# Fitting a minibinder to a strand and a helix on a bacterial phosphatase

The binder covered a patch made of a β-strand near the target's C-terminus, the short tail that follows it, and the face of a neighboring helix. The strand offered backbone groups for hydrogen bonding, while leucines, a phenylalanine and charged side chains lined the surface around it. The target was a phosphatase from an unclassified member of the Gammaproteobacteria, and the binder was an 87-residue minibinder. Every complex here was a computer model, and every binding outcome was a prediction drawn from such models rather than a measurement.

Target sequence: MSENIRENFEDLGGKFITEFSVLIKNLECINTLIFDWDGVFNSGIKSLDEGNGFNESDAMGINMLRFALWLKNKRLPRAIIVTGEKNSLAENFAKREHFNSIYSGVKNKSLVINKIRLAYNIDKKNIACFFDDINDVGMVKECGVRFLMRKDSSPLFERFIIQKEYCDYVSANSGASQGLREVSELFIGMIGLFSDVVENRANNTDQYKKYFLEREKVDTELFQTLITS

Starting binder: MKKLLEFLLELNRNADSDSDSDSEVEVEVDVDLDIDEEDLKELTEEQAALVRIMEEIAEKFKPEKFLLIVQKKGGITRYTVIMKLKN

Structure prediction before any mutation:
């Protein structure tokens, strides 16, 4: 059963860096999700227009992952965006999806992640993060399960991350091609809840409604970081 | 009522005693910093510049509050200000 999941995602082009059975064990500890924005939800292209960059398939995947964790843990996971630039689209997404917070303008991601861990008494092992680039290296060191979004233009960075064991899985799809949907499905599948999640959501069950009402009560906190020295 | 001033002065007293030790401390600060020109004379030039920057961003962004994080690493002090914004 779980061996079919590994083969499906390897056939897709994903790479398991952490041994599959160890990754399953580590995913059972997760109660907090931390996302970079640029290159994770999108291609990372900047536009003067600030267009509508994220993909709804990724949004559905993330919501299903949060629902799966709610089913497993009987409480809502924390969902947080940490991004290097002020970004109104990321802020609007966080508010629409009722994420706990978004930290923008972050130049030192390890500082912000460490603050989050200490403020909420969260162990590294309880955090899954989703990242794509060099500025995330400080963040991944503070997290227990680390998903690298594939970027074919960065083969040396990918090799560096793999050699340092700073990731557990490298996605087949980039942020521009629904890599978050891929990783969300992988995560849900590895904790054994994919069929349950789909059936509850498709039939709008009382369980899904309860999750959704709990999600809707979260008021997203907006933070902006500035370094002065 | 001068929470930020006392925090910064305490940093000055502690900095002279252990210059090669890394540290990280933080303080939550109200938007009204309550620091006047006489108070600024008691601070280092770097700290006075920090306070002036915090006053500017308080006026511009009108945040709910600040979190000031002070990191000392390798003899270098870095100030990070996190603003909690109104939704």
């Amino acid at each position: 059963m779980s061996e079919n999941i590994r083969e499906n995602f390897e056939d897709l082009g994903g790479k398991f860096i952490t041994e599959f059975s160890v990754l399953i064990k580590n995913l059972e500890c997760i109660n907090t999700l931390i996302f970079d924005w640029d290159g994770v939800f999108n291609s990372g292209i900047k536009s003067l227009d600030e267009g509508n960059g994220f993909n709804e398939s990724d949004a559905m995947g993330i919501n299903m992952l949060r629902f799966a964790l709610w089913l497993k843990n009987k409480r809502l996971p924390r969902a947080i965006i940490v991004t290097g630039e002020k970004n109104s689209l990321a802020e609007n997404f966080a508010k629409r999806e009722h994420f706990n917070s978004i930290y923008s303008g972050v130049k030192n991601k390890s500082l912000v992640i460490n603050k989050i861990r200490l403020a909420y008494n969260i162990d590294k092992k309880n955090i899954a993060c989703f990242f794509d680039d060099i500025n995330d290296v400080g963040m991944v060191k503070e997290c227990g399960v680390r998903f690298l979004m594939r970027k074919d233009s960065s083969p040396l960075f990918e090799r560096f991350i793999i050699q340092k064991e700073y990731c557990d899985y490298v996605s087949a799809n980039s942020g521009a091609s629904q890599g978050l949907r891929e990783v969300s499905e992988l995560f849900i599948g590895m904790i054994g809840l994919f069929s349950d999640v789909v059936e509850n959501r498709a039939n709008n069950t009382d369980q899904y409604k309860k999750y959704f009402l709990e999600r809707e009560k979260v008021d997203t906190e907006l933070f902006q970081t500035l370094i002065t020295s | 009522m001068k929470k930020l001033l006392e925090f910064l002065l305490e940093l000055n007293r502690n900095a002279d005693s252990d210059s090669d030790s890394d540290s990280e401390v933080e303080v939550e600060v109200d938007v009204d910093l309550d620091i006047d020109e006489e108070d600024l004379k008691e601070l280092t030039e770097e700290q006075a510049a920090l306070v002036r920057i915090m006053e500017e961003i308080a006026e511009k962004f009108k945040p709910e509050k600040f979190l000031l994080i002070v990191q000392k690493k390798g003899g270098i002090t870095r100030y990070t200000v996190i603003m909690k914004l109104k939704n």

At the start, the binder's third strand ran alongside the target's strand and tail, with binder V81, M83 and L85 forming backbone hydrogen bonds to target L226, Q224 and L222. Its second strand reached target L111 on the helix, and its third helix lay over the tail.

A script chose the edits, all of them in the binder. Each mutant was built from the best design so far, called the template, and compared with it.

## 1. I69Y

I69, on the binder's second strand, rested against the target's L111. With tyrosine in its place, the modelled interaction got stronger, and the mutant became the template.

Y69 kept L111 and also reached N114, K115 and L118 along the target helix. Its broad ring probably covered nonpolar surface that isoleucine was too short to reach. Binder E24 also came into contact with target L118, while contacts around the target's tail reshuffled.

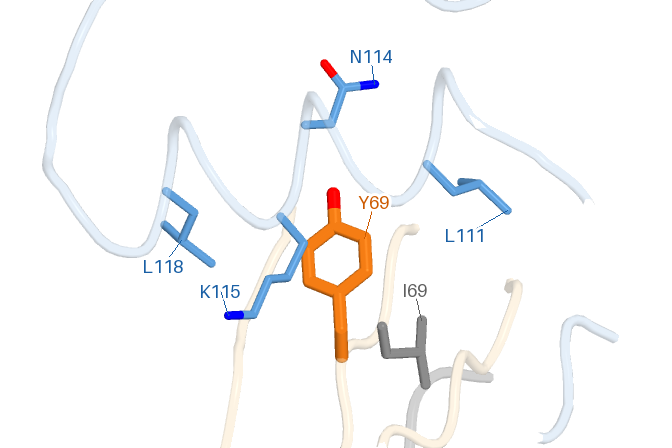
I69Y beside target L111, N114, K115 and L118, with the old side chain in gray, the new one in orange and target residues in blue. Only one of the repeated predictions is pictured each time, with dashes for its possible hydrogen bonds; some don't hold up in repeat predictions, and the text doesn't count them.

## 2. L67F

Two places along the same strand, L67 leaned on the target's F223. The phenylalanine mutant ranked far lower, so the template kept its leucine.

F67 touched target K115 instead of F223, and binder E24 lost its contact with target L118. The edit preserved hydrophobic character but changed shape. A rigid ring may have been a poor fit for the space leucine filled beside F223.

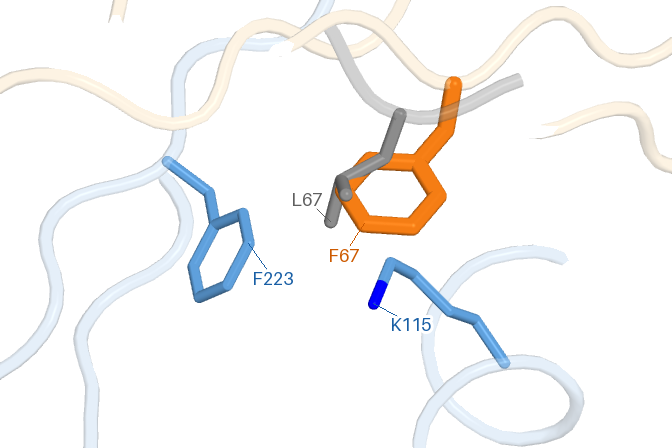
L67F with target K115 and F223.

## 3. F61K, R78K and Y79T

F61, in the binder's third helix, had no lasting contact with the target. On the third strand, R78 touched target L111 and Y79 hydrogen-bonded through its backbone to target S229. Predicted affinity rose with these edits, and all three were carried forward.

K78 still touched L111, and T79 kept a backbone bond to S229. K61 sat near the target's K86, a pairing of like charges that would not be expected to help. Threonine suits β-strands, and binder V81 now lay against target L226 instead of I227, so the strand may have settled better. The contacts offered no clear explanation, however, and no single edit could take the credit.

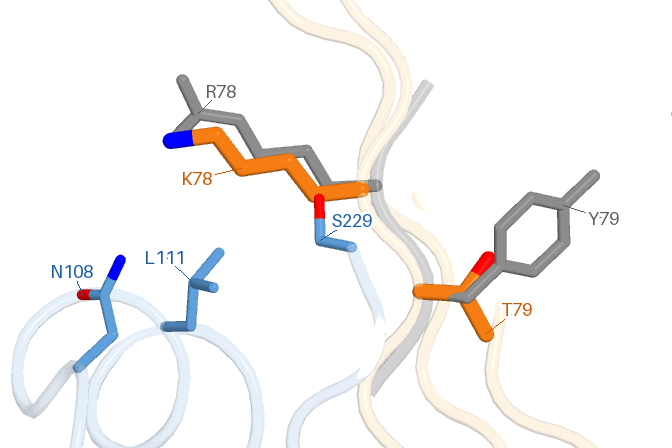
Y79T and R78K with target N108, L111 and S229.

## 4. E24H, I53S and M83N

E24, on the binder's first strand, touched target L118, while I53 in the third helix had no consistent partner on the target. M83 both hydrogen-bonded to the backbone of target Q224 and lay against that residue. The predicted effect was strongly negative, and the edits were dropped.

The model could not place this mutant reliably, leaving no new contacts to read. Swapping two hydrophobic side chains for small polar ones may have loosened the binder's fold or its interface, and asparagine is often a poor fit in the middle of a strand. The share of each edit remained unknown.

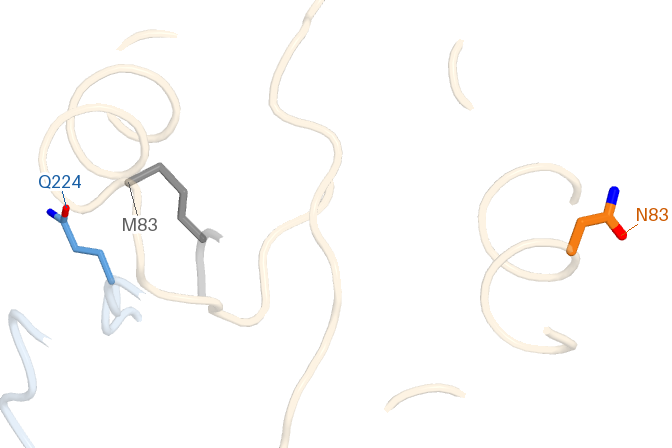
M83N, laid onto the template's pose, with target Q224.

## 5. L50A, I57N and K78R

In the binder's third helix, L50 made no regular target contact and I57 touched target L226. K78, which this mutant returned to arginine, lay against target L111. The combination ranked higher and became the new template.

A50 only grazed target T228, N57 stayed against L226, and R78 stayed against L111. Binder I53 gained a contact with L226, while T79 lost its backbone bond to target S229. Trimming position 50 may have let the helix sit more comfortably over the tail, though the edits were not tested separately.

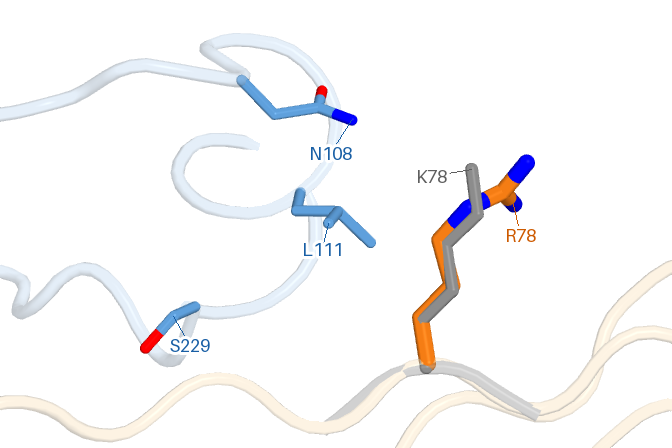
K78R with target N108, L111 and S229.

## 6. I53M, Q71E and I82L

I53 now touched target L226 and T228, and Q71 on the second strand touched target L111. I82, in the middle of the third strand, met target K115 and F223. Predicted affinity stayed about level, and the template was unchanged.

M53 contacted L226 and I227, and E71 added a hydrogen bond to target N114 while keeping L111. L82 held on to K115 but traded F223 for target Y103 and T225. The new hydrogen bond brought no net benefit in this company, perhaps because such bonds often just replace ones made with water.

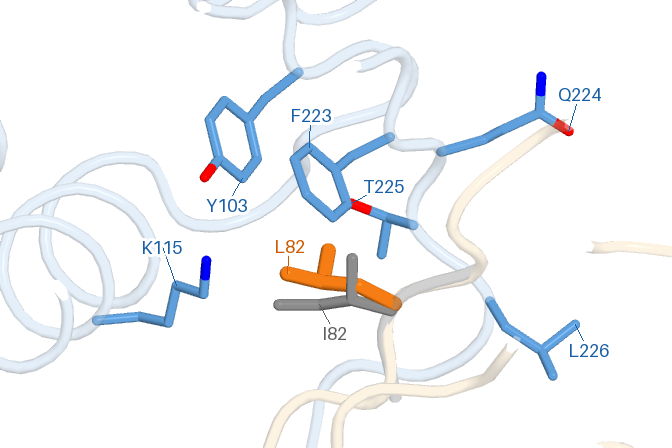
I82L with target Y103, K115, F223, Q224, T225 and L226.

## 7. I82T

This mutant changed only I82, the neighbor of target K115 and F223. Threonine was predicted to be harmless but no improvement, so isoleucine stayed.

T82 kept both contacts. Like isoleucine, threonine branches close to the backbone and favors strands, which may explain how a smaller, more polar residue could stand in.

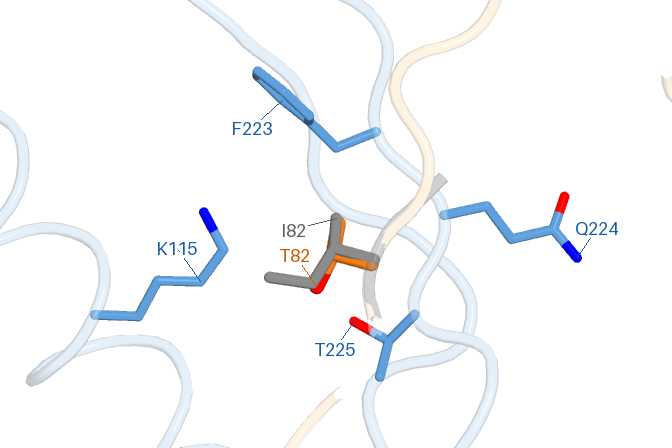
I82T with target K115, F223, Q224 and T225.

## 8. E26Y, Y69D and L85I

E26, on the binder's first strand, formed a salt bridge with target K115, and Y69 spanned target L111, N114, K115 and L118. L85, just past the third strand, met target L222 through both backbone and side chain. The modelled interaction became much weaker, and the mutant was discarded.

Y26 found no stable partner, and D69 merely brushed L111 and K115. I85 kept its hold on L222 and added target Q224. The likeliest damage was therefore at the target helix, which lost both a charge partner and its aromatic cover.

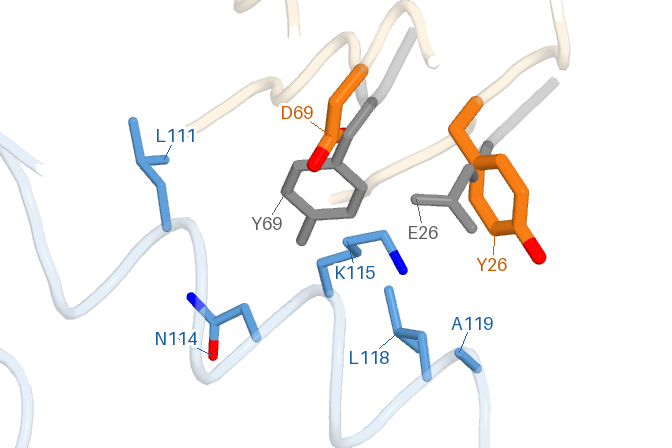
Y69D and E26Y with target L111, N114, K115, L118 and A119.

## 9. I82L

Here leucine alone replaced I82, which sat against target K115 and F223. The mutant ranked about level with the template and was not adopted.

L82 gave up both contacts and touched target Y103 instead, while binder T79 regained its backbone bond to target S229. Taken with the threonine result, this suggested that position 82 had some latitude in which neighbors it touched.

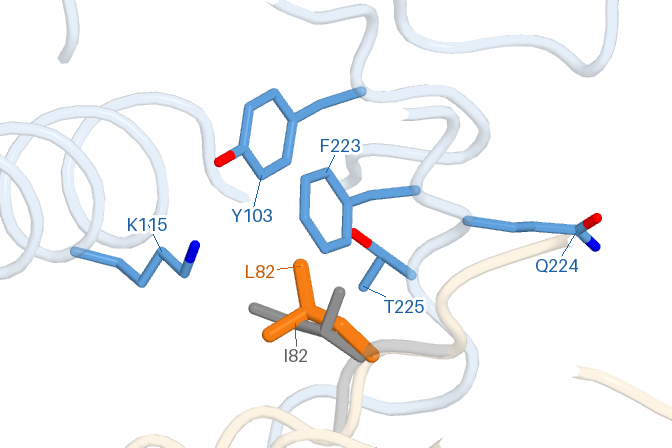
I82L with target Y103, K115, F223, Q224 and T225.

## 10. K61Y, Q71M and N87Q

K61 made only glancing contact with target Q224, as did the binder's terminal N87 with target K95 and L222. Q71 rested on target L111. Predicted affinity fell sharply, and none of the edits was kept.

No trustworthy bound arrangement emerged. The old contacts did little to explain this, since two of the edited positions were peripheral and position 61 had held an aromatic ring in earlier templates.

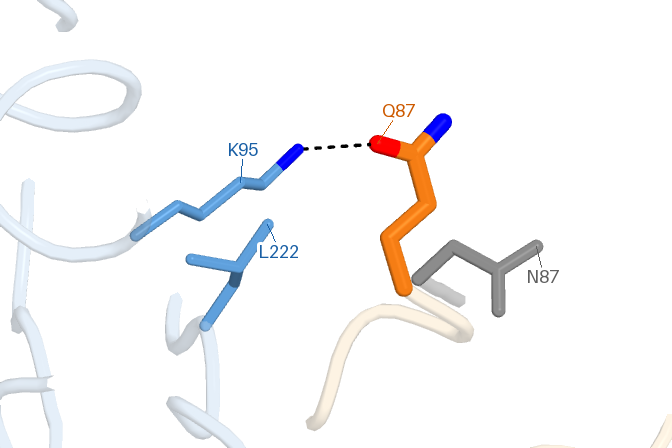
N87Q with target K95 and L222.

## 11. F66L, L67E and Y69I

All three edits fell on the binder's second strand, where F66 touched target L226, L67 touched target F223, and Y69 lay along the target helix. Together they were predicted to be very harmful, and the template stood.

L66 lost its contact, and I69 reached only target L111 and K115. E67 left F223 and formed a salt bridge with K115, while binder E24, E26 and R78 lost packing against the helix. The new charge pair apparently could not make up for the lost nonpolar contact. The result agreed with the single edits at 67 and 69, though it could not isolate the role of F66.

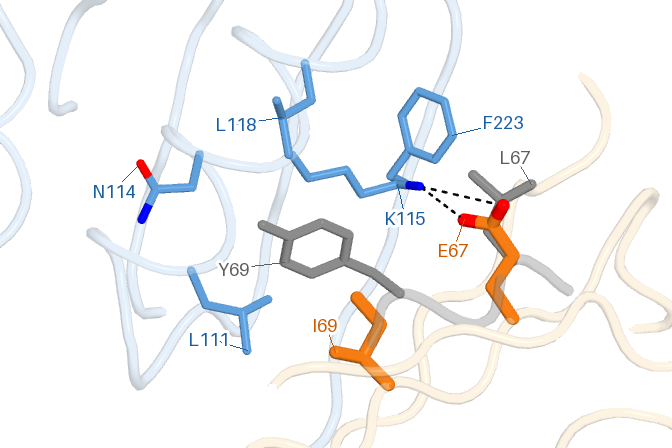
Y69I and L67E with target L111, N114, K115, L118 and F223.

## 12. K86E

The binder's own K86, next to its C-terminus, only skimmed target L222. Reversing the charge had essentially no predicted effect, so the lysine remained.

E86 skimmed L222 in the same way. This side chain probably faced mostly solvent, where its charge mattered little.

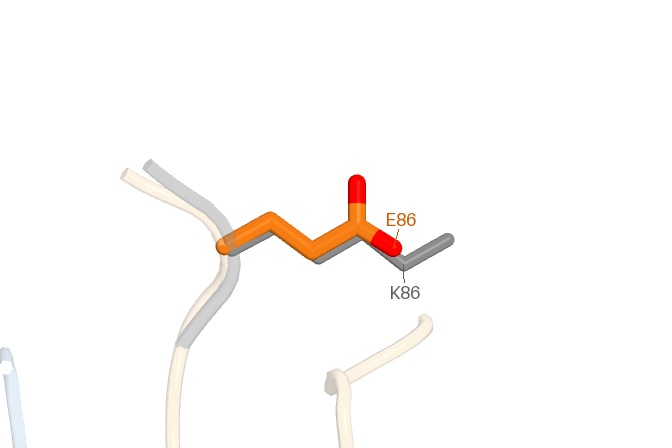
K86E, with no target residue close enough to be drawn.

## 13. R78E, I82Q and L85H

These edits ran the length of the binder's pairing strand and just beyond. R78 touched target L111, I82 touched target K115 and F223, and L85 bonded to and rested against target L222. The mutant ranked far below the template and was set aside.

Its position on the target was too uncertain to interpret. A charge reversal combined with the loss of two hydrophobic side chains may have been more than the strand could absorb. Polarity at 82 was not a sufficient explanation, since threonine had been tolerated there.

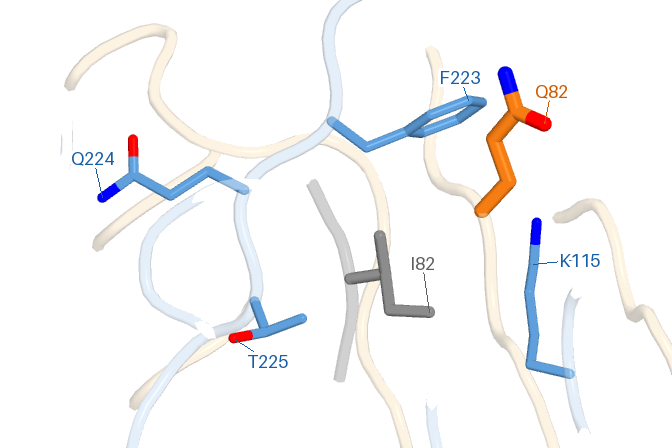
I82Q, laid onto the template's pose, with target K115, F223, Q224 and T225.

## 14. V81L

V81 formed a backbone hydrogen bond with target L226, and its side chain touched L226 and T228. With leucine, the modelled interaction was about as strong as before, and valine was retained.

L81 kept the bond to L226, added one to target I227, and shifted its side-chain contact from T228 to I227. The tail seemed able to accommodate either hydrophobic residue while the backbone pairing held.

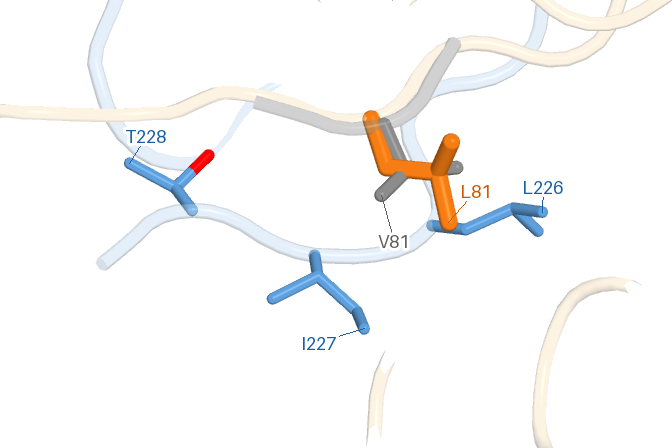
V81L with target L226, I227 and T228.

## 15. E26D

E26 lay against target K115 and formed a salt bridge with it. Shortening it to aspartate left predicted affinity essentially unchanged, and the template kept glutamate.

D26 preserved both the contact and the salt bridge. The long, flexible lysine could probably reach either acid.

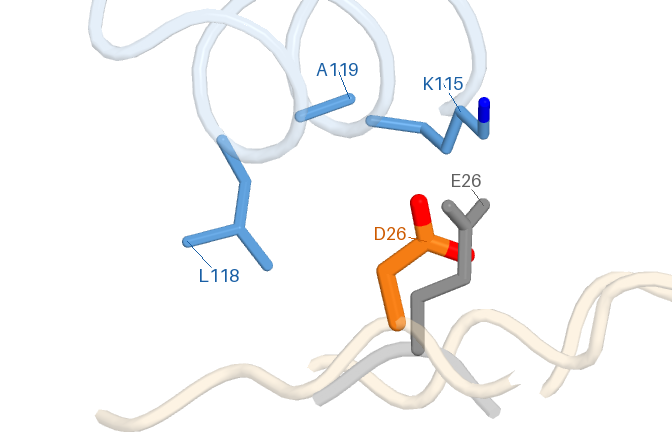
E26D with target K115, L118 and A119.

## What this target wants from a binder

The best design was mutant 5, which ranked far higher than the start and had a confidently predicted interface. It carried L50A, I57N, F61K, I69Y and Y79T, with position 78 back at its original arginine.

Final binder: MKKLLEFLLELNRNADSDSDSDSEVEVEVDVDLDIDEEDLKELTEEQAAAVRIMEENAEKKKPEKFLLYVQKKGGITRTTVIMKLKN

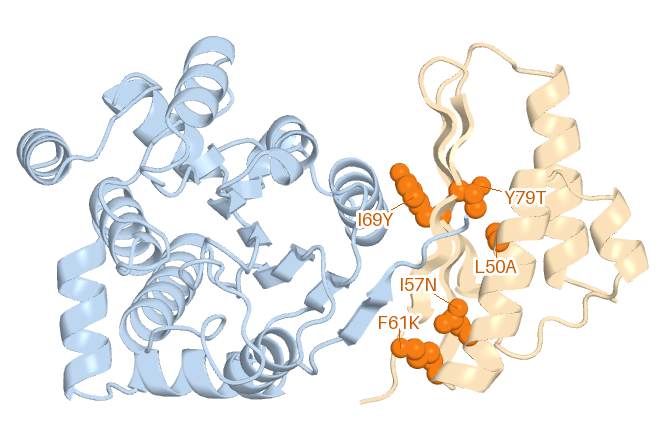
The whole final complex, with the target in pale blue, the binder in pale orange and the side chains that differ from the start as orange spheres.

The predictions favored a binder that extended the target's sheet and covered the helix beside it. Binder positions 81, 83 and 85 paired through their backbones with target L226, Q224 and L222, and all carried hydrophobic side chains. Binder K84 added a salt bridge to target E221, while I53, N57 and F66 gathered around target L226.

At the helix, the clearest predicted preference was for tyrosine at binder position 69, spread across target L111, N114, K115 and L118. Leucine at 67 suited target F223 better than phenylalanine did, and either acid at 26 could pair with target K115. There was room for valine or leucine at 81, for isoleucine, leucine or threonine at 82, and for either charge at 86.

The predictions argued against shrinking Y69, putting a ring at 67, or making several polar substitutions at once in and around the pairing strand, although most of the large losses came from combined edits. An added hydrogen bond or salt bridge was no guarantee of a predicted gain, so the models favored keeping the backbone pairing and its nonpolar cover intact first.